A minibinder for a Microbacteriaceae FMN reductase-like protein

The binder covers a patch of loops and helices on an NADPH-dependent FMN reductase-like domain-containing protein from Microbacteriaceae. A largely nonpolar loop runs through the patch, with acidic residues and a hydrophobic stretch of helix nearby. The starting design is a 63-residue minibinder that meets this surface with two helices. All structures and binding effects here are computed predictions, not laboratory measurements.

Target sequence: MSFIVTGVVGNPRPNSKTFAAAVSLVEKVAEAIGAEALSPIDLASYGGRALDYSDSELIDRRHELSTSRVLVIATPVYKGSYTGMLKAFLDGYAADALSATRTIPLTIAASAQHSLAGSTHLQPLLDELGAISPAGGLFLPDATAADPDARDALFDSWIDARRALLSASGVAA

Starting binder: SARAAKRAMLKGQVVAFRQQVADLEGEVRQNEAAGNTEPAARQKDLTRIKKEYIDLLLEMLAE

In silico complex, binder last:
């Protein structure tokens, strides 16, 4: 059976560095664990629709993400935390809705003083949704995100050190 | 060194998972006391899985 790796991107601007980073990380993680990569959902495409919990397309998107094996949760750091866009989308999940997937919080910021935004703010939110991040989160400086070669080398190194954690099945299949 | 950096990362993840487990166990006690059996059961399951990852991390550190 082929598992799915995918992502969701909380940047309010379309085609962001955050989106490009998420695409690359999804592809590399999928390759590393022998899974199929699906292109991340770019929430910028939906705008304010993320607040309409009756929107059938976004209901479908939330369901698709919740059935993935690994879900990259990517966000720029706004105000020391994840974006309001990402929170609005995630608020559409019921409690424990992400219990069947494993998450990789990916946070991008200009300043290293925000390197803990993923662990301090995003992971507790994911815990409320039942998600486990076995390999922890990944912080990416803006300058590295803007340089695909440096970004991808960092991703390769990050994955290599954590391959066993990314491959481990902590959920009964 | 690369080995030292990897070991520091693994130790940090052990600390993080242990804190998450402690928080979850407190929430389980609160939910059980309030009669919220379904949330408590989900949190117990999440706790068990995080403990399994702690065991894996400790095994990796022993290598």
């Amino acid at each position: 059976m082929s598992f799915i790796v995918t992502g969701v991107v909380g940047n309010p601007r379309p085609n962001s560095k955050t989106f490009a980073a998420a695409v690359s990380l999804v592809e590399k993680v999928a390759e590393a664990i022998g899974a199929e990569a699906l292109s991340p959902i770019d929430l910028a495409s939906y705008g304010g629709r993320a607040l309409d919990y009756s929107d059938s397309e976004l209901i479908d998107r939330r369901h698709e993400l919740s059935t993935s094996r690994v879900l990259v949760i990517a966000t720029p750091v706004y105000k020391g935390s994840y974006t309001g866009m990402l929170k609005a989308f995630l608020d559409g999940y019921a409690a424990d809705a992400l219990s069947a997937t494993r998450t990789i919080p990916l946070t991008i910021a200009a300043s290293a003083q925000h390197s803990l935004a993923g662990s301090t703010h995003l992971q507790p939110l994911l815990d409320e949704l039942g998600a486990i991040s076995p390999a922890g989160g990944l912080f990416l400086p803006d300058a590295t995100a803007a340089d695909p070669d440096a970004r991808d080398a960092l991703f390769d190194s990050w994955i290599d050190a954590r391959r066993a954690l990314l491959s481990a099945s902590g959920v009964a299949a | 060194s690369a080995r030292a950096a990897k070991r520091a990362m693994l130790k940090g993840q052990v600390v993080a998972f242990r804190q998450q487990v402690a928080d979850l166990e407190g929430e389980v006690r609160q939910n059980e006391a309030a009669g919220n059996t379904e949330p408590a059961a989900r949190q117990k399951d999440l706790t068990r899985i995080k403990k399994e990852y702690i065991d894996l991390l400790l095994e990796m550190l022993a290598e």

At the start, binder residues Phe17, Leu46, Ile49, Lys50 and Tyr53 gather around Ile132 in the target loop. The end of binder helix 2 lies against target Leu165, and binder Arg42 forms a salt bridge with target Asp96. Each step is made on the best design so far and compared with it.

Step 1 makes Phe17Asn, Arg42Tyr and Leu56Phe: a large predicted regression. The variant cannot be placed reliably on the target, so only the old contacts offer clues. Asparagine probably cannot replace the ring that covers target Ile132 and Pro134, and tyrosine lacks the charge that pairs with Asp96. Position 56 also grows beside target Leu165, and the three effects cannot be separated.

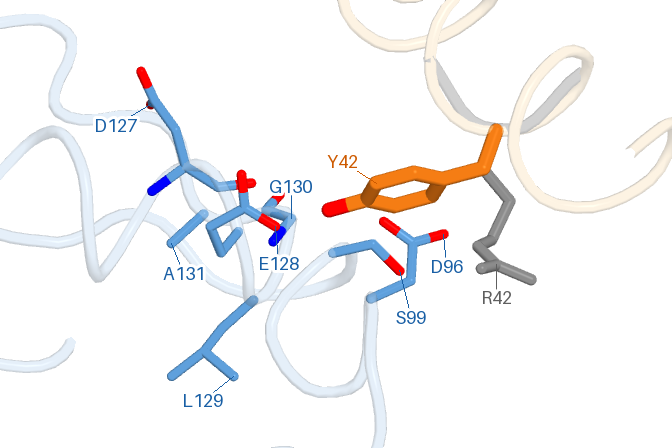
Arg42Tyr overlaid on the earlier pose near target Asp96, with the old side chain gray, the new one orange and target residues blue. Each close-up shows one of several predicted models, with close polar atoms joined by dashes; the discussion ignores those that don't recur across predictions.

Step 2 tries Ile49Val and Lys50Tyr; predicted binding drops. Both original residues reach from helix 2 to target Ile132. Shortening one and making the other an uncharged ring may spoil that fit, though the new contacts are uncertain.

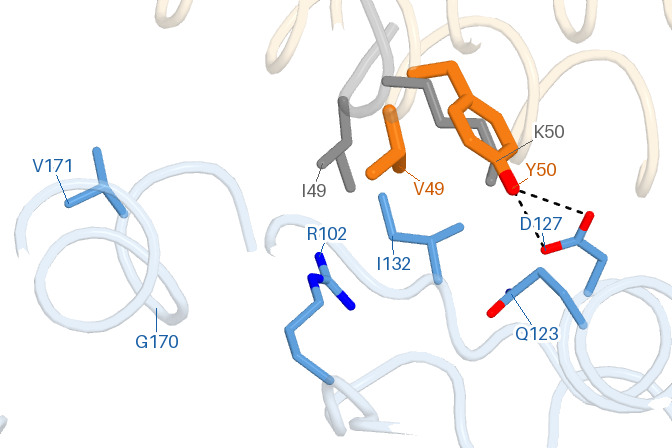
Ile49Val and Lys50Tyr with target Arg102, Asp127 and Ile132.

Step 3 turns to Tyr53Pro. It is predicted to hurt binding badly. The tyrosine rests against target Ile132, Pro134 and Gly170. No dependable complex emerges for the variant, but proline removes the ring and lacks the backbone NH that a helix uses, so it probably damages both the contact and helix 2.

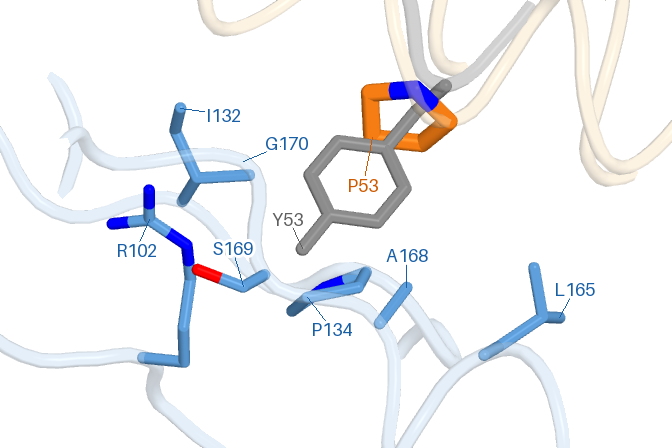
Tyr53Pro overlaid on the earlier pose near target Ile132, Pro134 and Gly170.

Step 4 makes Arg42Ala and Leu46Met: a large regression in the model. Alanine gives up the salt bridge to target Asp96, while flexible methionine replaces a leucine seated against Gly130 and Ile132. Either could matter, and the variant's placement is too uncertain to tell.

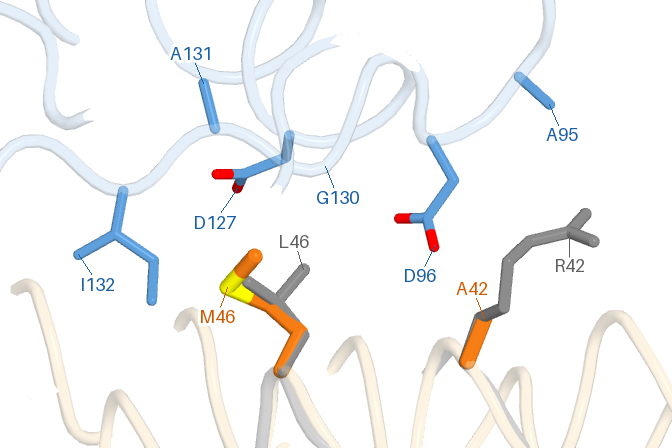
Arg42Ala and Leu46Met overlaid on the earlier pose near target Asp96, Gly130 and Ile132.

Step 5 tries Tyr53Asp and Leu56Tyr; computed binding falls sharply. Aspartate would bring a charge to the nonpolar surface of target Ile132 and Pro134, and tyrosine would add bulk beside Leu165. Both are plausible costs, with no trustworthy structure to confirm them.

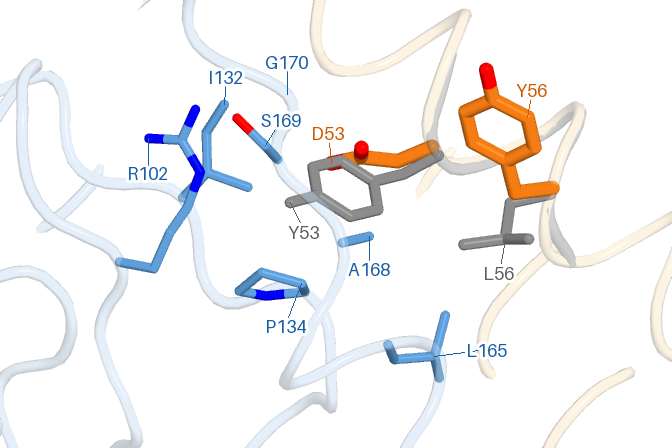
Tyr53Asp and Leu56Tyr overlaid on the earlier pose near target Ile132, Pro134 and Leu165.

Step 6 turns to Met9Trp and Ile49Gln. Together they are expected to hurt binding. Met9, on helix 1, lies against target Arg162, and Ile49 against target Ile132. The new arrangement is unresolved, but a rigid indole may fit poorly at the first site, or glutamine may offer too little nonpolar surface at the second.

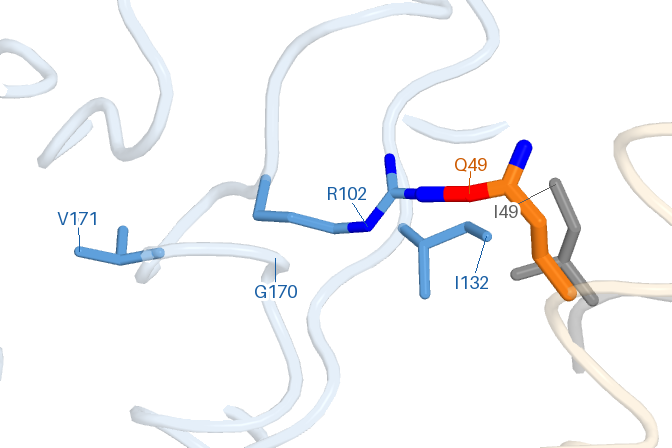
Ile49Gln with target Arg102, Ile132 and Val171.

Step 7 makes Tyr53Met: a predicted regression. The new contacts are unclear, but methionine is hydrophobic and comfortable in a helix, which may be why it costs less than proline. The loss suggests that target Ile132 and Pro134 are better covered by a broad, flat ring.

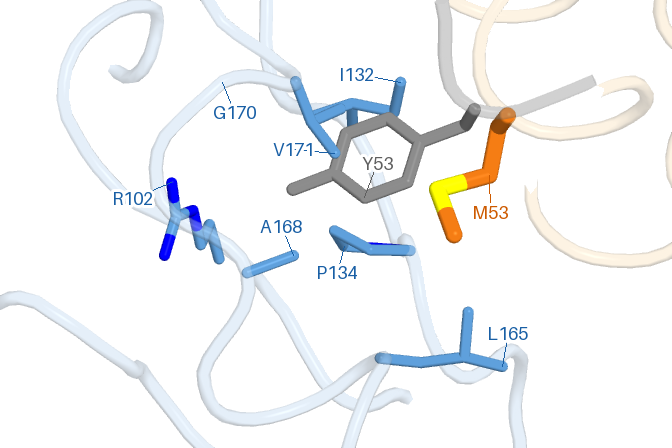
Tyr53Met with target Ile132, Pro134 and Gly170.

Step 8 tries Ile49Arg, still on the starting design; predicted binding rises sharply. Arginine keeps the contact with target Ile132 and adds hydrogen bonds to the backbone of Ser99 and Gly130. Its long stem apparently does the isoleucine's job while its tip reaches polar groups that isoleucine cannot use. Elsewhere, binder Arg42, Leu46 and Tyr53 gain contacts with target Ala95, Asp127 and Val171, respectively, and binder Leu56 leaves Leu165. The substitution is carried forward.

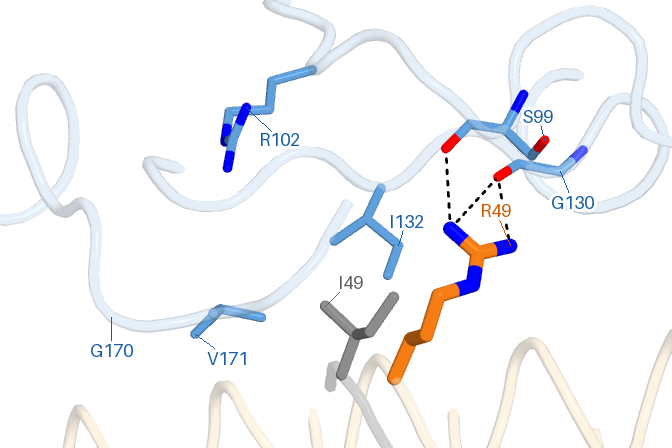
Ile49Arg with target Ser99, Gly130 and Ile132.

Step 9 turns to Leu46Pro, Arg49Asp and Tyr53Phe. They hurt modelled binding severely. No reliable complex results, and each has a possible cost. Proline can disrupt helix 2, aspartate cannot donate arginine's hydrogen bonds, and phenylalanine lacks the hydroxyl of Tyr53, which in this design hydrogen-bonds to target Arg102.

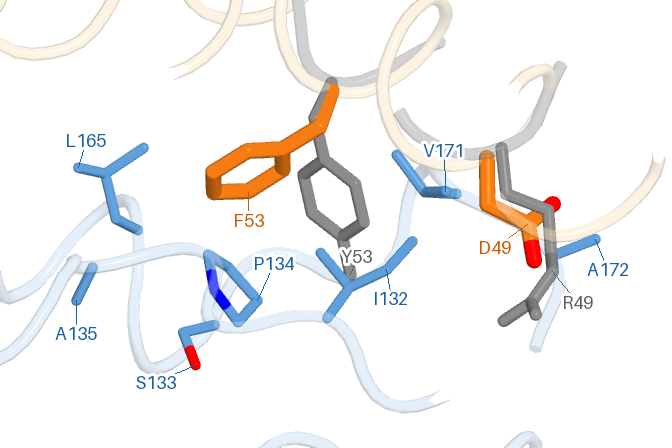
Arg49Asp and Tyr53Phe overlaid on the earlier pose near target Ile132, Pro134 and Val171.

Step 10 makes Met9Phe, Gln20Glu and Leu57Arg: a large computed regression. Beforehand, Met9 touches target Ala161 and Arg162, Gln20 only grazes Gln123, and Leu57 meets Leu165. A charge beside that target leucine could be costly, as could a stiff ring at 9, but the variant has no settled position that would identify the cause.

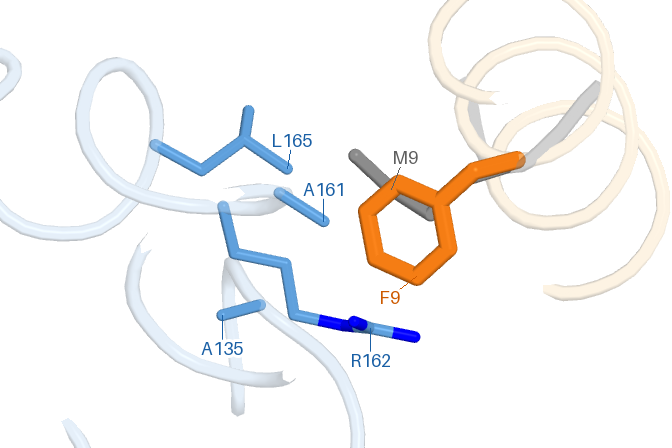
Met9Phe overlaid on the earlier pose near target Ala161, Arg162 and Leu165.

Step 11 tries Asp23Arg and Gln43Tyr; binding rises in the model. Neither original residue has a lasting contact with the target. Arg23, on helix 1, now lies against target Pro124 and forms a salt bridge with Asp127. Tyr43, on helix 2, leans on target Glu128 and hydrogen-bonds to it, and binder Glu27 no longer sits close to that like charge. The pair seems to complement the acidic edge of the site, and both are kept.

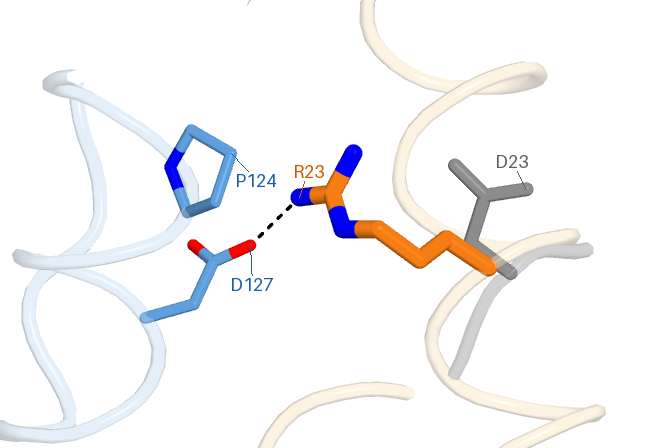
Asp23Arg with target Pro124 and Asp127.

Step 12 turns to Glu27Leu, Glu52Leu and Leu57Phe. They are predicted to help binding. The two glutamates make little or no contact, whereas Leu27 brushes target Glu128 and Leu52 settles against Val171. Phe57 keeps the contact with target Leu165 and extends to Pro134. Binder Phe17 also gains target Ser133, while Met9 loses Ala161. Wider nonpolar coverage and less negative charge may both contribute. All three join the best design so far.

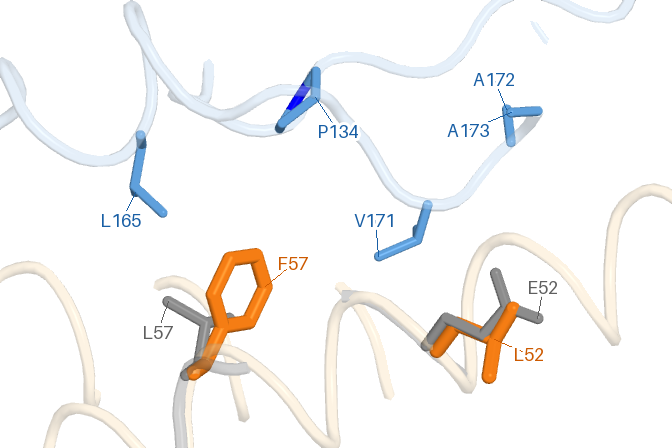
Glu52Leu and Leu57Phe with target Pro134, Leu165 and Val171.

Step 13 makes Phe17Trp: a large predicted regression. Tryptophan touches the same target residues as phenylalanine, Ile132, Ser133 and Pro134, so the contacts do not explain the loss. The larger ring may be hard to accommodate against this loop.

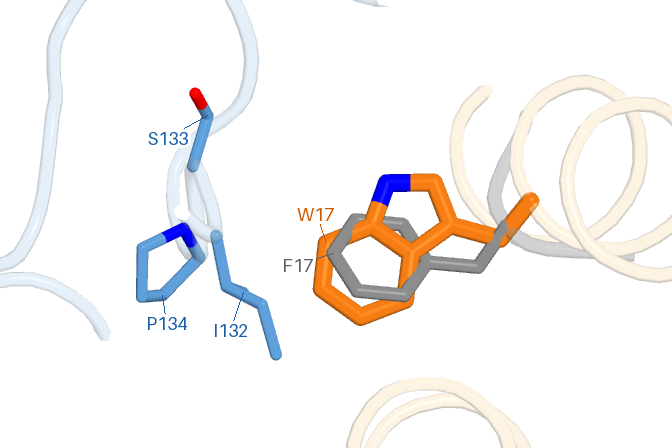
Phe17Trp with target Ile132, Ser133 and Pro134.

Step 14 tries Lys50Ala; computed binding drops steeply. By now the lysine both lies along target Ile132 and forms a salt bridge with Asp127. Alanine loses the bridge and hardly reaches Ile132. A new hydrogen bond from binder Gln20 to Asp127 appears to be poor compensation.

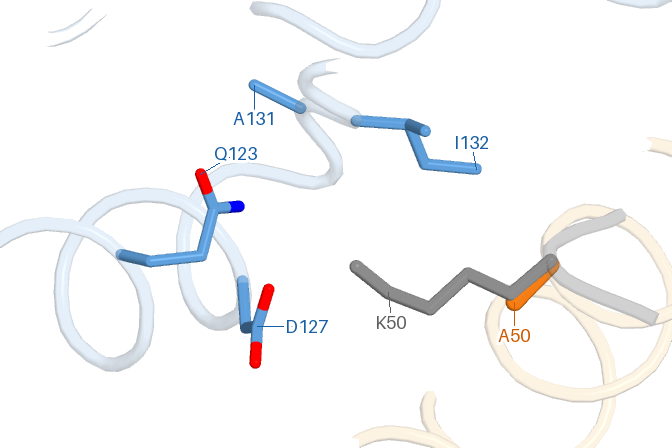
Lys50Ala with target Asp127 and Ile132.

Step 15 turns to Leu46Val. It leaves predicted binding about the same. Valine holds on to target Gly130 and Ile132 but loses Asp127, which binder Leu24 picks up. A smaller aliphatic group seems sufficient here, but without a gain Leu46 stays.

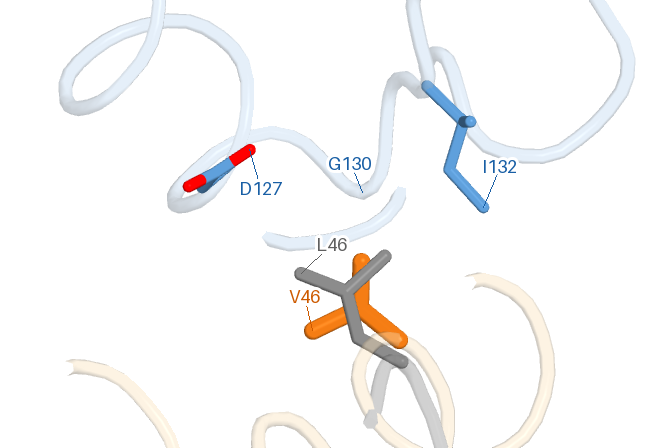
Leu46Val with target Asp127, Gly130 and Ile132.

Step 16 makes Gln13Leu: essentially no change in the model. This helix 1 position trades a hydrogen bond to the backbone of target Pro134 for nonpolar contact with Ala135, and binder Phe17 loses touch with Pro134. The gain and losses may roughly cancel, and Gln13 is retained.

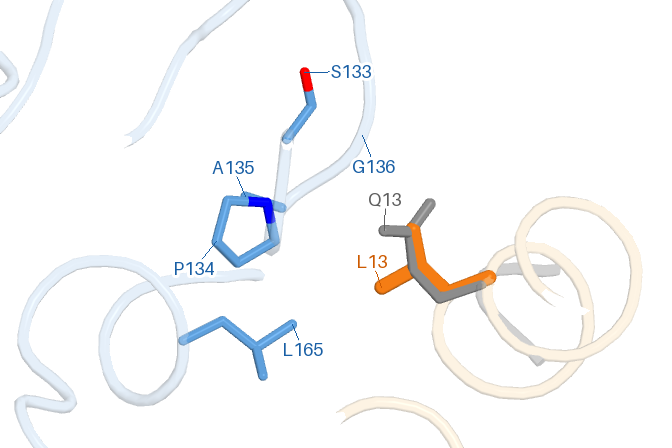
Gln13Leu with target Ser133, Pro134 and Ala135.

Step 17 tries Leu46Ile; predicted binding holds steady. Isoleucine meets target Asp127, Gly130 and Ile132 just as leucine does, and binder Leu24 again gains contact with Asp127. The exact branching seems to matter little, and the substitution is not adopted.

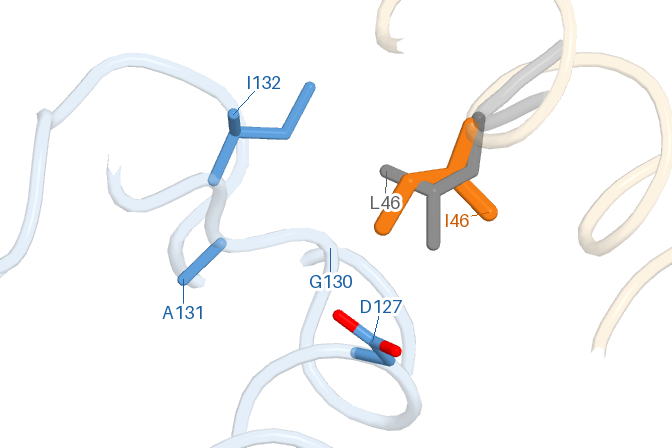
Leu46Ile with target Asp127, Gly130 and Ile132.

Step 18 turns to Lys6His and Leu24Phe. They are expected to hurt binding. Both helix 1 positions go from glancing to closer contact: His6 hydrogen-bonds to the backbone of target Ala161, and Phe24 presses against Asp127. Binder Met60 also gains target Ala164. However, binder Arg23 loses both Pro124 and its salt bridge to Asp127. The new ring may displace it, exchanging a useful charge pair for less valuable contacts, though neither substitution is tested alone.

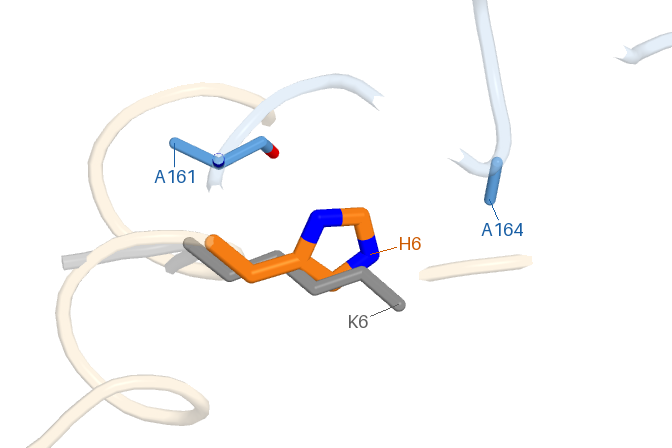
Lys6His with target Ala161 and Ala164.

Step 19 makes Leu52Ala: no appreciable predicted change. Alanine still reaches target Val171, so leucine's bulk looks unnecessary. If this position contributes in step 12, removing the glutamate may be what counts. Leu52 remains.

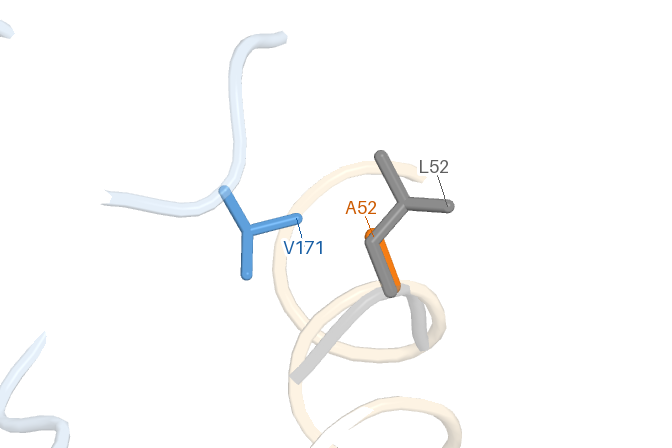
Leu52Ala with target Val171.

The best design overall is the one from step 12, which is predicted to bind far better than the start. It carries Asp23Arg, Glu27Leu, Gln43Tyr, Ile49Arg, Glu52Leu and Leu57Phe.

Final binder: SARAAKRAMLKGQVVAFRQQVARLEGLVRQNEAAGNTEPAARYKDLTRRKKLYIDLFLEMLAE

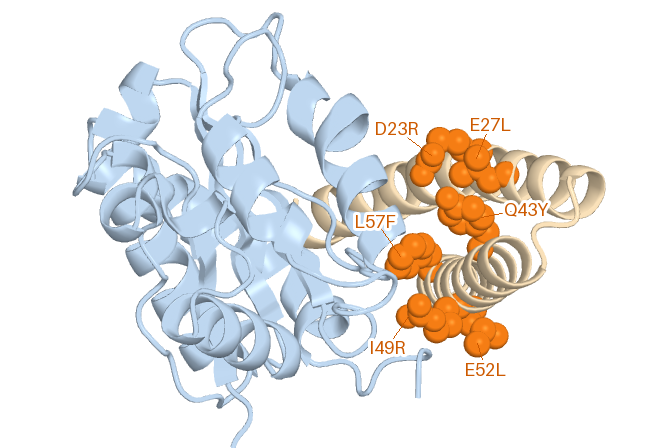
The final complex, with the target pale blue, the binder pale orange and side chains that differ from the start as orange spheres.

The predictions favor a binder that covers target Ile132 and Pro134 with well-fitted rings, phenylalanine at 17 and tyrosine at 53. Beside them they favor long basic side chains that touch Ile132 and also reach a polar partner: Arg49 to the target backbone at Gly130, and Lys50 to target Asp127. At the acidic edge, binder Arg23 and Tyr43 are favored as a pair, engaging Asp127 and Glu128. Binder Arg42 sits against target Ala95 and Asp96, and Met9, Phe57 and Met60 cover target Leu165, though their separate contributions are untested.

There is latitude at binder position 46 (leucine, isoleucine or valine), at 52 (leucine or alanine) and at 13 (glutamine or leucine). The predictions argue against proline in helix 2, tryptophan at 17, removing the ring at 53 and cutting Lys50 back to alanine. Less directly, the combined substitutions caution against acidic residues at 49 or 53 and against bulk at 24 that could keep Arg23 from its salt bridge.